# Shaping a minibinder against the endoribonuclease YbeY

This site on YbeY, an endoribonuclease from Actinomycetes, poses a mixed chemical problem. Aromatic and other nonpolar side chains lie among acidic ones, across a helix, several strands and a loop. A binder has to cover the greasy surface without burying polar groups that lack partners.

Target sequence: MGIEVLNESGESADVSSLSRLSRFVLDRMRIHPQAELCVKLVDPETIATLNAQWMDGTGPTDVLAFPMDELRPSPGSEEPAPGVVGDVVLCPRVAAGQAAAHGQSAQDEIDLLLIHGVLHLLGFDHAEPEEHREMFGLQARLLGEWQGVRRGEEPSEPAREQGSAVRRIPPTSASEAEA

Starting minibinder, 67 residues: MSEEERAEEYARRRIREAYEELKARGEKPTLEQYKELFRELREYGVSYSTYKRLFQEIFGLLQPAPV

In silico complex, binder last:
């Protein structure tokens, strides 16, 4: 039980879905299965207070990330170490405003912000242009893969509808997805 | 007293000491100090959820996540 998702925002949210997304991201990033992560959904006043208290920031924001053990993705041949990944704090009300501006569903925007926050906990950054491209490319890949997993989890098609309709898209390129 | 209760009592004392030390210098804790104190207390069996709760109780600061 390494992942906890709490909704204290006053907004409706699918915490079970966010818990599964968190697990998906940590697994794809090769973090120990029992590493601890907390995701908390809060109102704008609360996230603004956290932003000011810990980040010297002003006003509400969409997401804050508070790393603890500074865990990093394990190289393919090494066993990951357990520990505390840290905390991600999200503000659904801010996310909803951004979703509208981006032409995205509120759910898709929250999913993106959760992925973004977890990547920050794992040491990714976007302060420099090269870091920005790397991190956002990885975000896009993880979100796309997650959305494919979600479609495969939905009982939306008949059991015998086989063929190319649900075929995974071959890895063409993440760069084209961003263009 | 259970081992868990003993660890919590130690953590409360240690966090209180850190609070009084910073208060005497007129300083607020940094994120690095926050992390270092947890890592110390973890060696005594203190869970992260317990640490966050006690830290909030003593420092009166909002924590990144509730316990």

All structures and binding changes here are computed rather than measured, and reflect how a structure prediction model rates each mutant's interface. Each mutant is made from the best design so far, and mutated positions always belong to the binder.

## Helix 2 and the tail around target W54

Binder Q63 only grazes target K40, L50 and W54. What does Q to D at position 63 do to complex formation?

Prediction: Complex formation is essentially unaffected, and the starting design stays. D63 still only grazes target L50 and W54. Contacts appear elsewhere, including a salt bridge from binder K28 to target D56, without evident benefit.

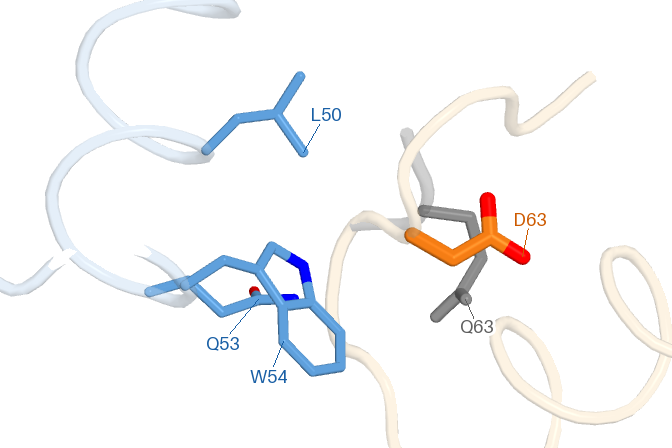
Q to D at position 63, with the old side chain gray, the new one orange, and target L50, Q53 and W54 blue. Each close-up shows one of several predicted models, with close polar atoms joined by dashes; some don't hold up in repeat predictions, and the text doesn't count them.

Binder L31 rests on target W54, and binder K35 on target M68. Does L to Y at position 31, with K to L at position 35, favour binding or disfavour it?

Prediction: The pair disfavours it. Y31 adds target F66 and a hydrogen bond to the target's P67 backbone, while L35 stays on M68. However, binder Y34 leaves target M68 and binder F38 leaves target V84, losses that may outweigh the gains.

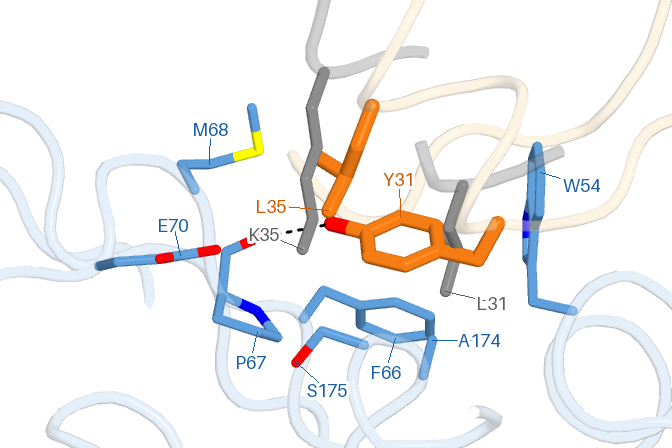
L to Y at position 31 and K to L at position 35, with target W54, F66, P67, M68 and E70.

Binder L31 and K35 again start against target W54 and M68, respectively. Would L to F at position 31, with K to R at position 35, make the design bind any differently?

Prediction: Yes, more strongly, and both mutations carry forward. F31 spreads over target W54, F66, P67 and M68. R35 keeps target M68, hydrogen-bonds to the P67 backbone and forms a salt bridge with E70. A broad ring plausibly suits the nonpolar patch, and arginine the acidic loop, though their contributions are not separated.

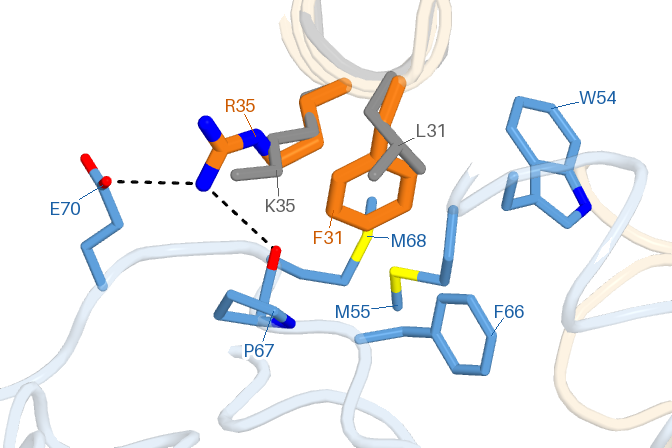
L to F at position 31 and K to R at position 35, with target W54, F66, P67, M68 and E70.

Binder Q63 now skims target L50 and W54. Predict the effect of Q to V at position 63 on complex formation.

Prediction: Complex formation is favoured, and V63 is kept. Valine skims the same residues, so its own contacts do not explain the gain. Elsewhere, binder R39 gains a salt bridge with target D69, and binder L61 loses target W54.

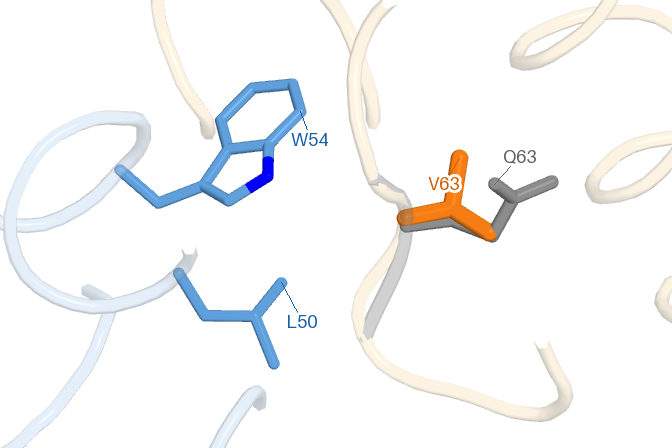
Q to V at position 63, with target L50 and W54.

## The aromatic patch and its surroundings

Binder F31 covers target W54, F66, P67 and M68, plus A177 and E178 near the target's end. Binder E32 meets target A179. Does F to D at position 31, with E to M at position 32, help or hinder binding?

Prediction: The pair hinders it. D31 hardly reaches target W54 and F66, M32 has no lasting contact, and binder R35 loses its hydrogen bond to target P67. A small, charged side chain probably makes a poor cover for this nonpolar patch.

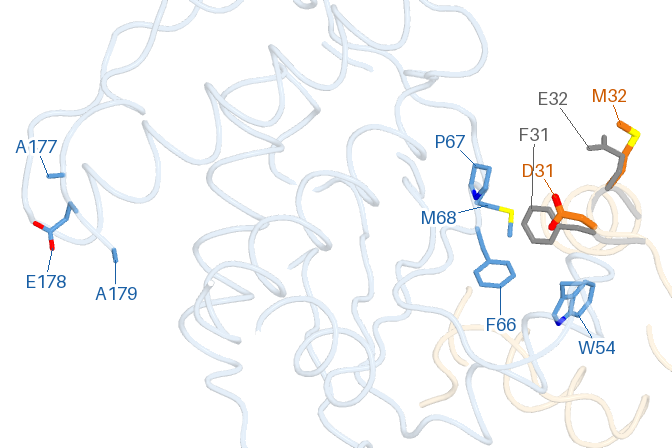
F to D at position 31 and E to M at position 32, with target W54, F66 to M68 and A177 to A179.

Binder F31 spans that same patch, while binder V67 has no steady partner. Would F to V at position 31, with V to E at position 67, alter binding?

Prediction: Yes, binding is weaker. V31 retains only target W54, and E67 brushes target L6, E8 and K40. Valine is nonpolar but seems too short to span the patch, although the glutamate may share the blame.

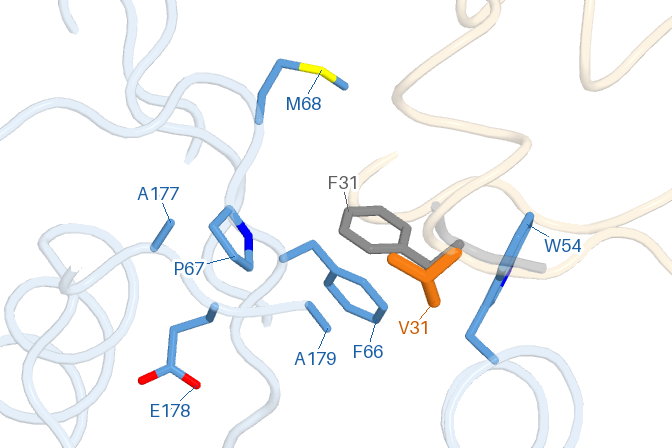
F to V at position 31, with target W54, F66, P67 and M68.

Binder F55 lies against target W54, and binder P66 lightly touches target L6 and K40. How does complex formation respond to F to R at position 55 with P to W at position 66?

Prediction: It is strongly disfavoured, and the binder shifts on the target. R55 only grazes target D87, and W66 finds no stable contact. Binder Y34 loses target M68, and binder R35 its bond to target P67. Removing a ring from beside target W54 is a plausible cause, but the bulky tryptophan could also matter.

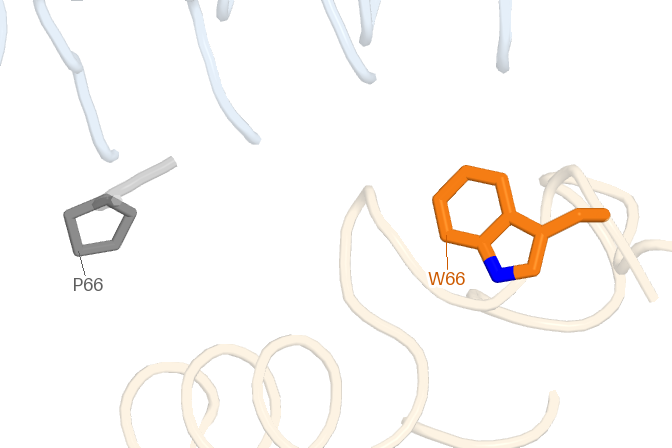
P to W at position 66, with the old binder laid onto the new pose and no target residue close enough to draw.

## The acidic loop and its neighbours

Binder F31 sits on the patch around target W54, and binder R42 forms a salt bridge with target D69. Does F to S at position 31, with R to H at position 42, favour binding or disfavour it?

Prediction: The pair disfavours it. S31 hydrogen-bonds to the target's W54 backbone, while H42 scarcely reaches target D69 and V84. Binder R35 loses its bond to target P67, and binder R39 its bridge to target D69. The new hydrogen bond apparently cannot replace the lost packing and charge pairing.

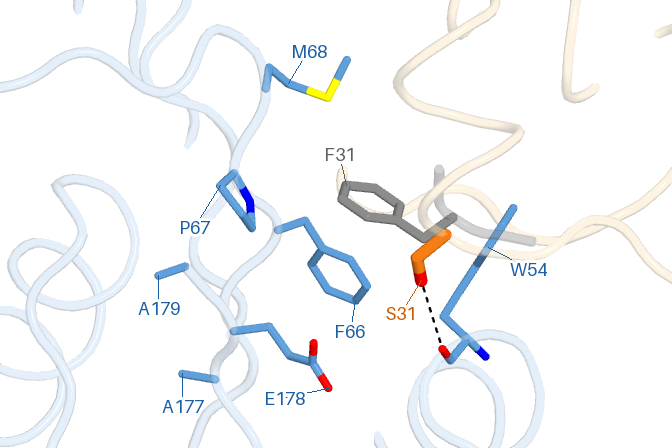
F to S at position 31, with target W54, F66, P67 and M68.

Binder R35 engages target P67, M68 and E70. Binder Y48 lies on target M68, V84 and D87 and hydrogen-bonds to that aspartate. Predict how R to Y at position 35, with Y to D at position 48, affects complex formation.

Prediction: Complex formation is strongly disfavoured. The binder cannot be placed reliably, so no new contacts can be read. Removing a positive charge and adding a negative one near an acidic surface is a reasonable suspect.

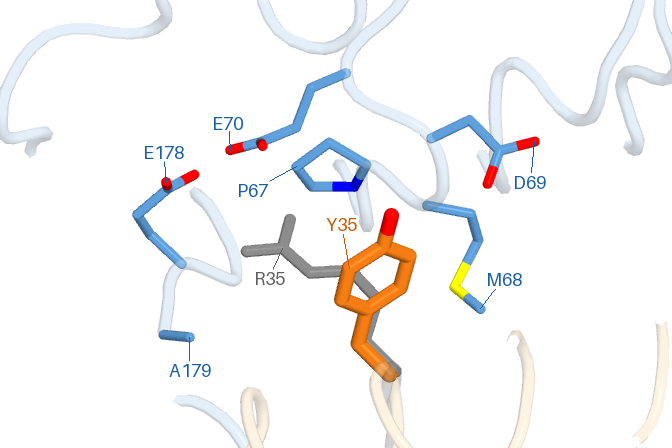
R to Y at position 35, with the mutant laid onto the earlier design's pose beside target P67, M68, D69 and E70.

## From target D87 to the loop

Binder P64 nestles against target F66 and D87. Would P to Y at position 64 change binding relative to the best design so far?

Prediction: Yes, it weakens binding. Y64 keeps target D87 but loses F66. Neighbouring binder A65 leaves target C38 and D87, and binder R39 loses its bridge to target D69. Proline's compact, rigid ring may hold the tail in a shape that fits here.

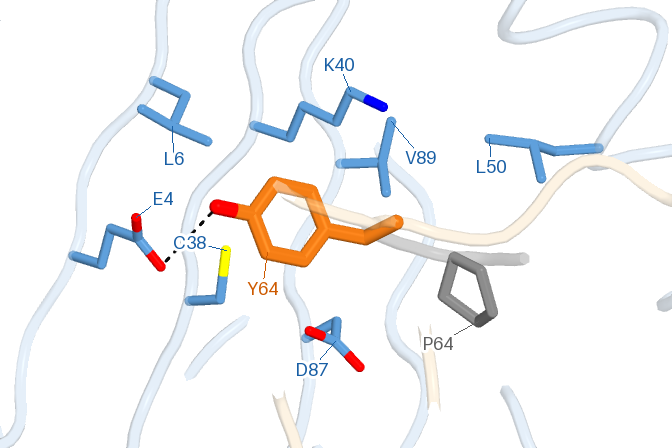
P to Y at position 64, with target C38, K40, L50, D87 and V89.

Binder L61 rests on target Q53, and binder V63 skims target L50 and W54. Does L to A at position 61, with V to F at position 63, help or hinder binding?

Prediction: The pair hinders it. F63 settles against target W54 and F66, but A61 hardly reaches target Q53. Binder L62 loses target L50, binder A65 loses target D87, and binder R39 loses its salt bridge. The ring's gains may be outweighed by a less well seated tail.

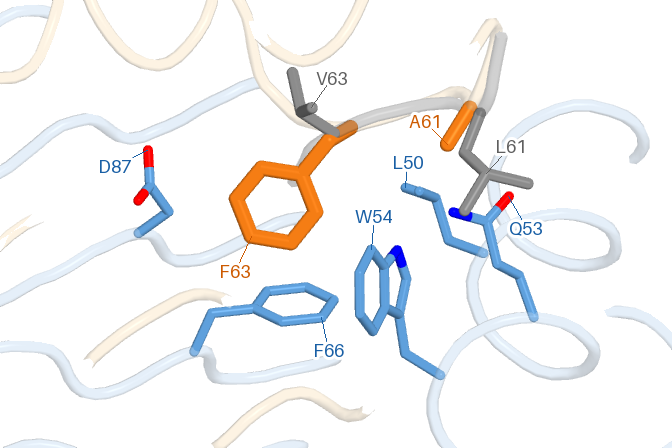
L to A at position 61 and V to F at position 63, with target L50, Q53, W54, F66 and D87.

Binder Y48 touches target M68 and V84 and hydrogen-bonds to target D87, which also forms a salt bridge with binder K52. What does Y to L at position 48, with K to Q at position 52, do to complex formation?

Prediction: Complex formation is disfavoured. L48 keeps only target V84, and Q52 merely brushes target D87. Depriving that aspartate of its polar partners probably costs more than a new bridge from binder K28 to target D56 returns.

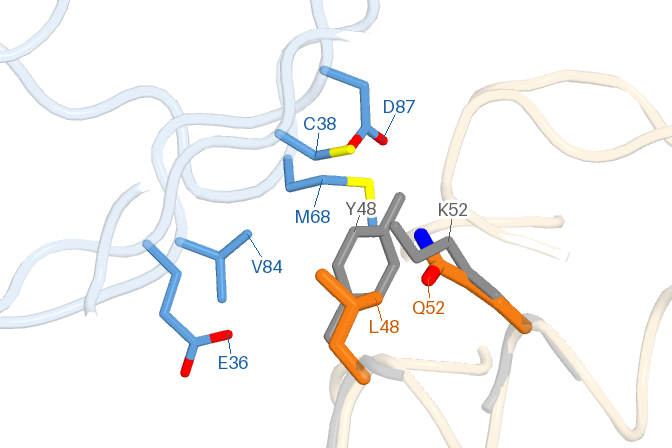
Y to L at position 48 and K to Q at position 52, with target M68, V84 and D87.

Binder R35 bonds to the target's P67 backbone, lies along M68 and pairs with E70. Would R to Y at position 35 alone make the design bind any differently?

Prediction: Yes, much more weakly. Y35 keeps only target M68, and binder R39 loses both its hydrogen bond to the M68 backbone and its bridge to target D69. This mutation suffices for a large loss with Y48 intact, suggesting that arginine's polar contacts steady the whole loop.

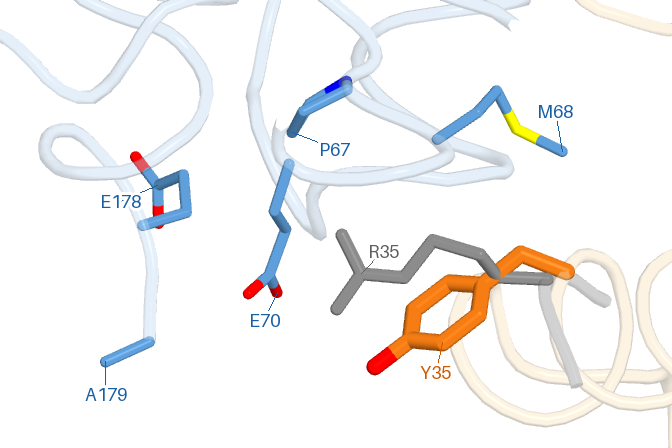
R to Y at position 35, with target P67, M68 and E70.

## The tail along the target's strands and helix

Binder L41 has no steady target contact, and binder P66 grazes target L6 and K40. Does L to A at position 41, with P to L at position 66, favour binding or disfavour it?

Prediction: The pair favours it, and both mutations carry forward. A41 likewise has no steady partner, while the L66 backbone hydrogen-bonds to target K40. Replacing proline frees the backbone and restores its amide hydrogen, which may allow this bond, though an indirect effect of A41 remains possible.

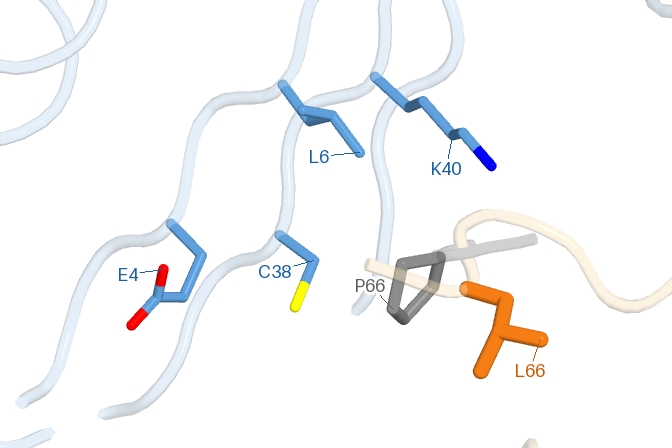
P to L at position 66, with target E4, L6, C38 and K40.

Binder A65 fits against target C38, K40 and D87. Predict the effect of A to K at position 65 on complex formation.

Prediction: Complex formation is disfavoured. K65 trades that packing for a backbone hydrogen bond to target K40, and binder L66 loses its own. Binder P64 gains target V89 and binder L66 gains target E4 and L6, suggesting that the tail rearranges around a side chain too long for the spot.

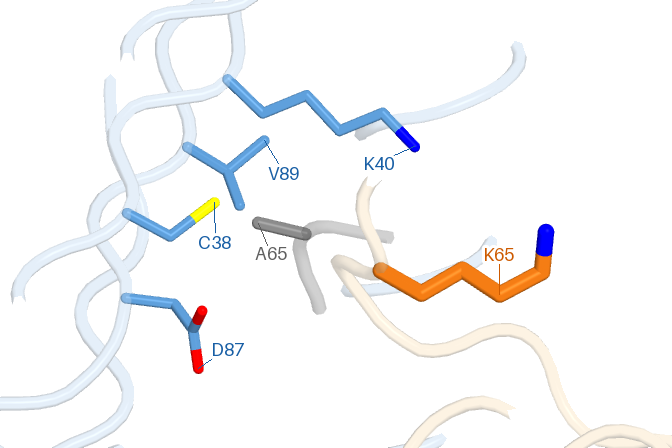
A to K at position 65, with target C38, K40, D87 and V89.

Binder R35 holds target P67, M68 and E70. Binder L62 rests on target T49 and L50, its backbone hydrogen-bonding to Q53 and W54. Would R to F at position 35, with L to F at position 62, alter binding?

Prediction: Yes, binding is far weaker. F62 preserves leucine's contacts and adds target T46. F35 keeps only target M68, and binder R39 loses its bond to that residue's backbone. The resemblance to Y35 points to position 35, although F62 is never tested alone.

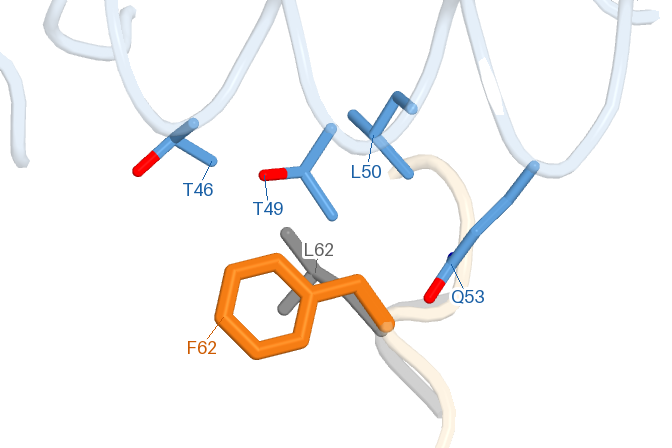
L to F at position 62, with the old binder laid onto the new pose beside target T46, T49, L50 and Q53.

## The whole interface

The best design overall carries L to F at position 31, K to R at 35, L to A at 41, Q to V at 63 and P to L at 66. It is predicted to bind far better than the start, with a confidently modelled interface.

Final sequence: MSEEERAEEYARRRIREAYEELKARGEKPTFEQYRELFREAREYGVSYSTYKRLFQEIFGLLVPALV

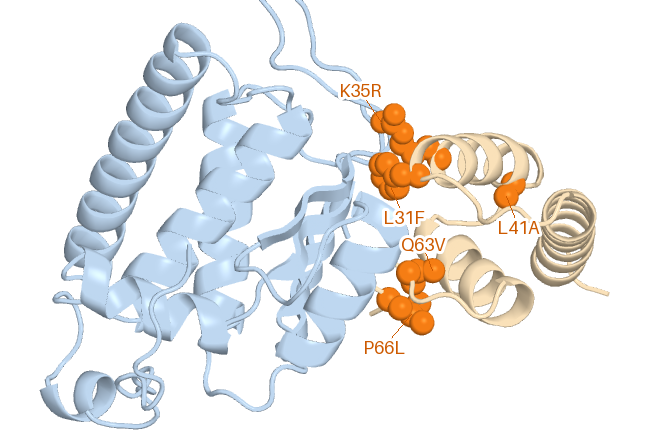
The final complex, with the target pale blue, the binder pale orange and side chains that differ from the start as orange spheres.

The predictions favour aromatic cover for target W54 from binder F31, Y34 and F55, with F31 reaching on to target F66, P67 and M68. They favour arginines at binder positions 35, 39 and 42 for the target loop's backbone and its acidic D69 and E70, and binder Y48 and K52 as partners for target D87. In the binder's tail, they favour leucines at 61 and 62 against the target helix, valine at 63, proline at 64, a small residue at 65, and a backbone at 66 that can bond to target K40.

The clearest things to avoid are an aromatic replacement for R35, tyrosine at 64 and lysine at 65. Paired mutations also argue, less directly, against small or acidic residues at 31, arginine at 55, and leaving target D87 without polar partners.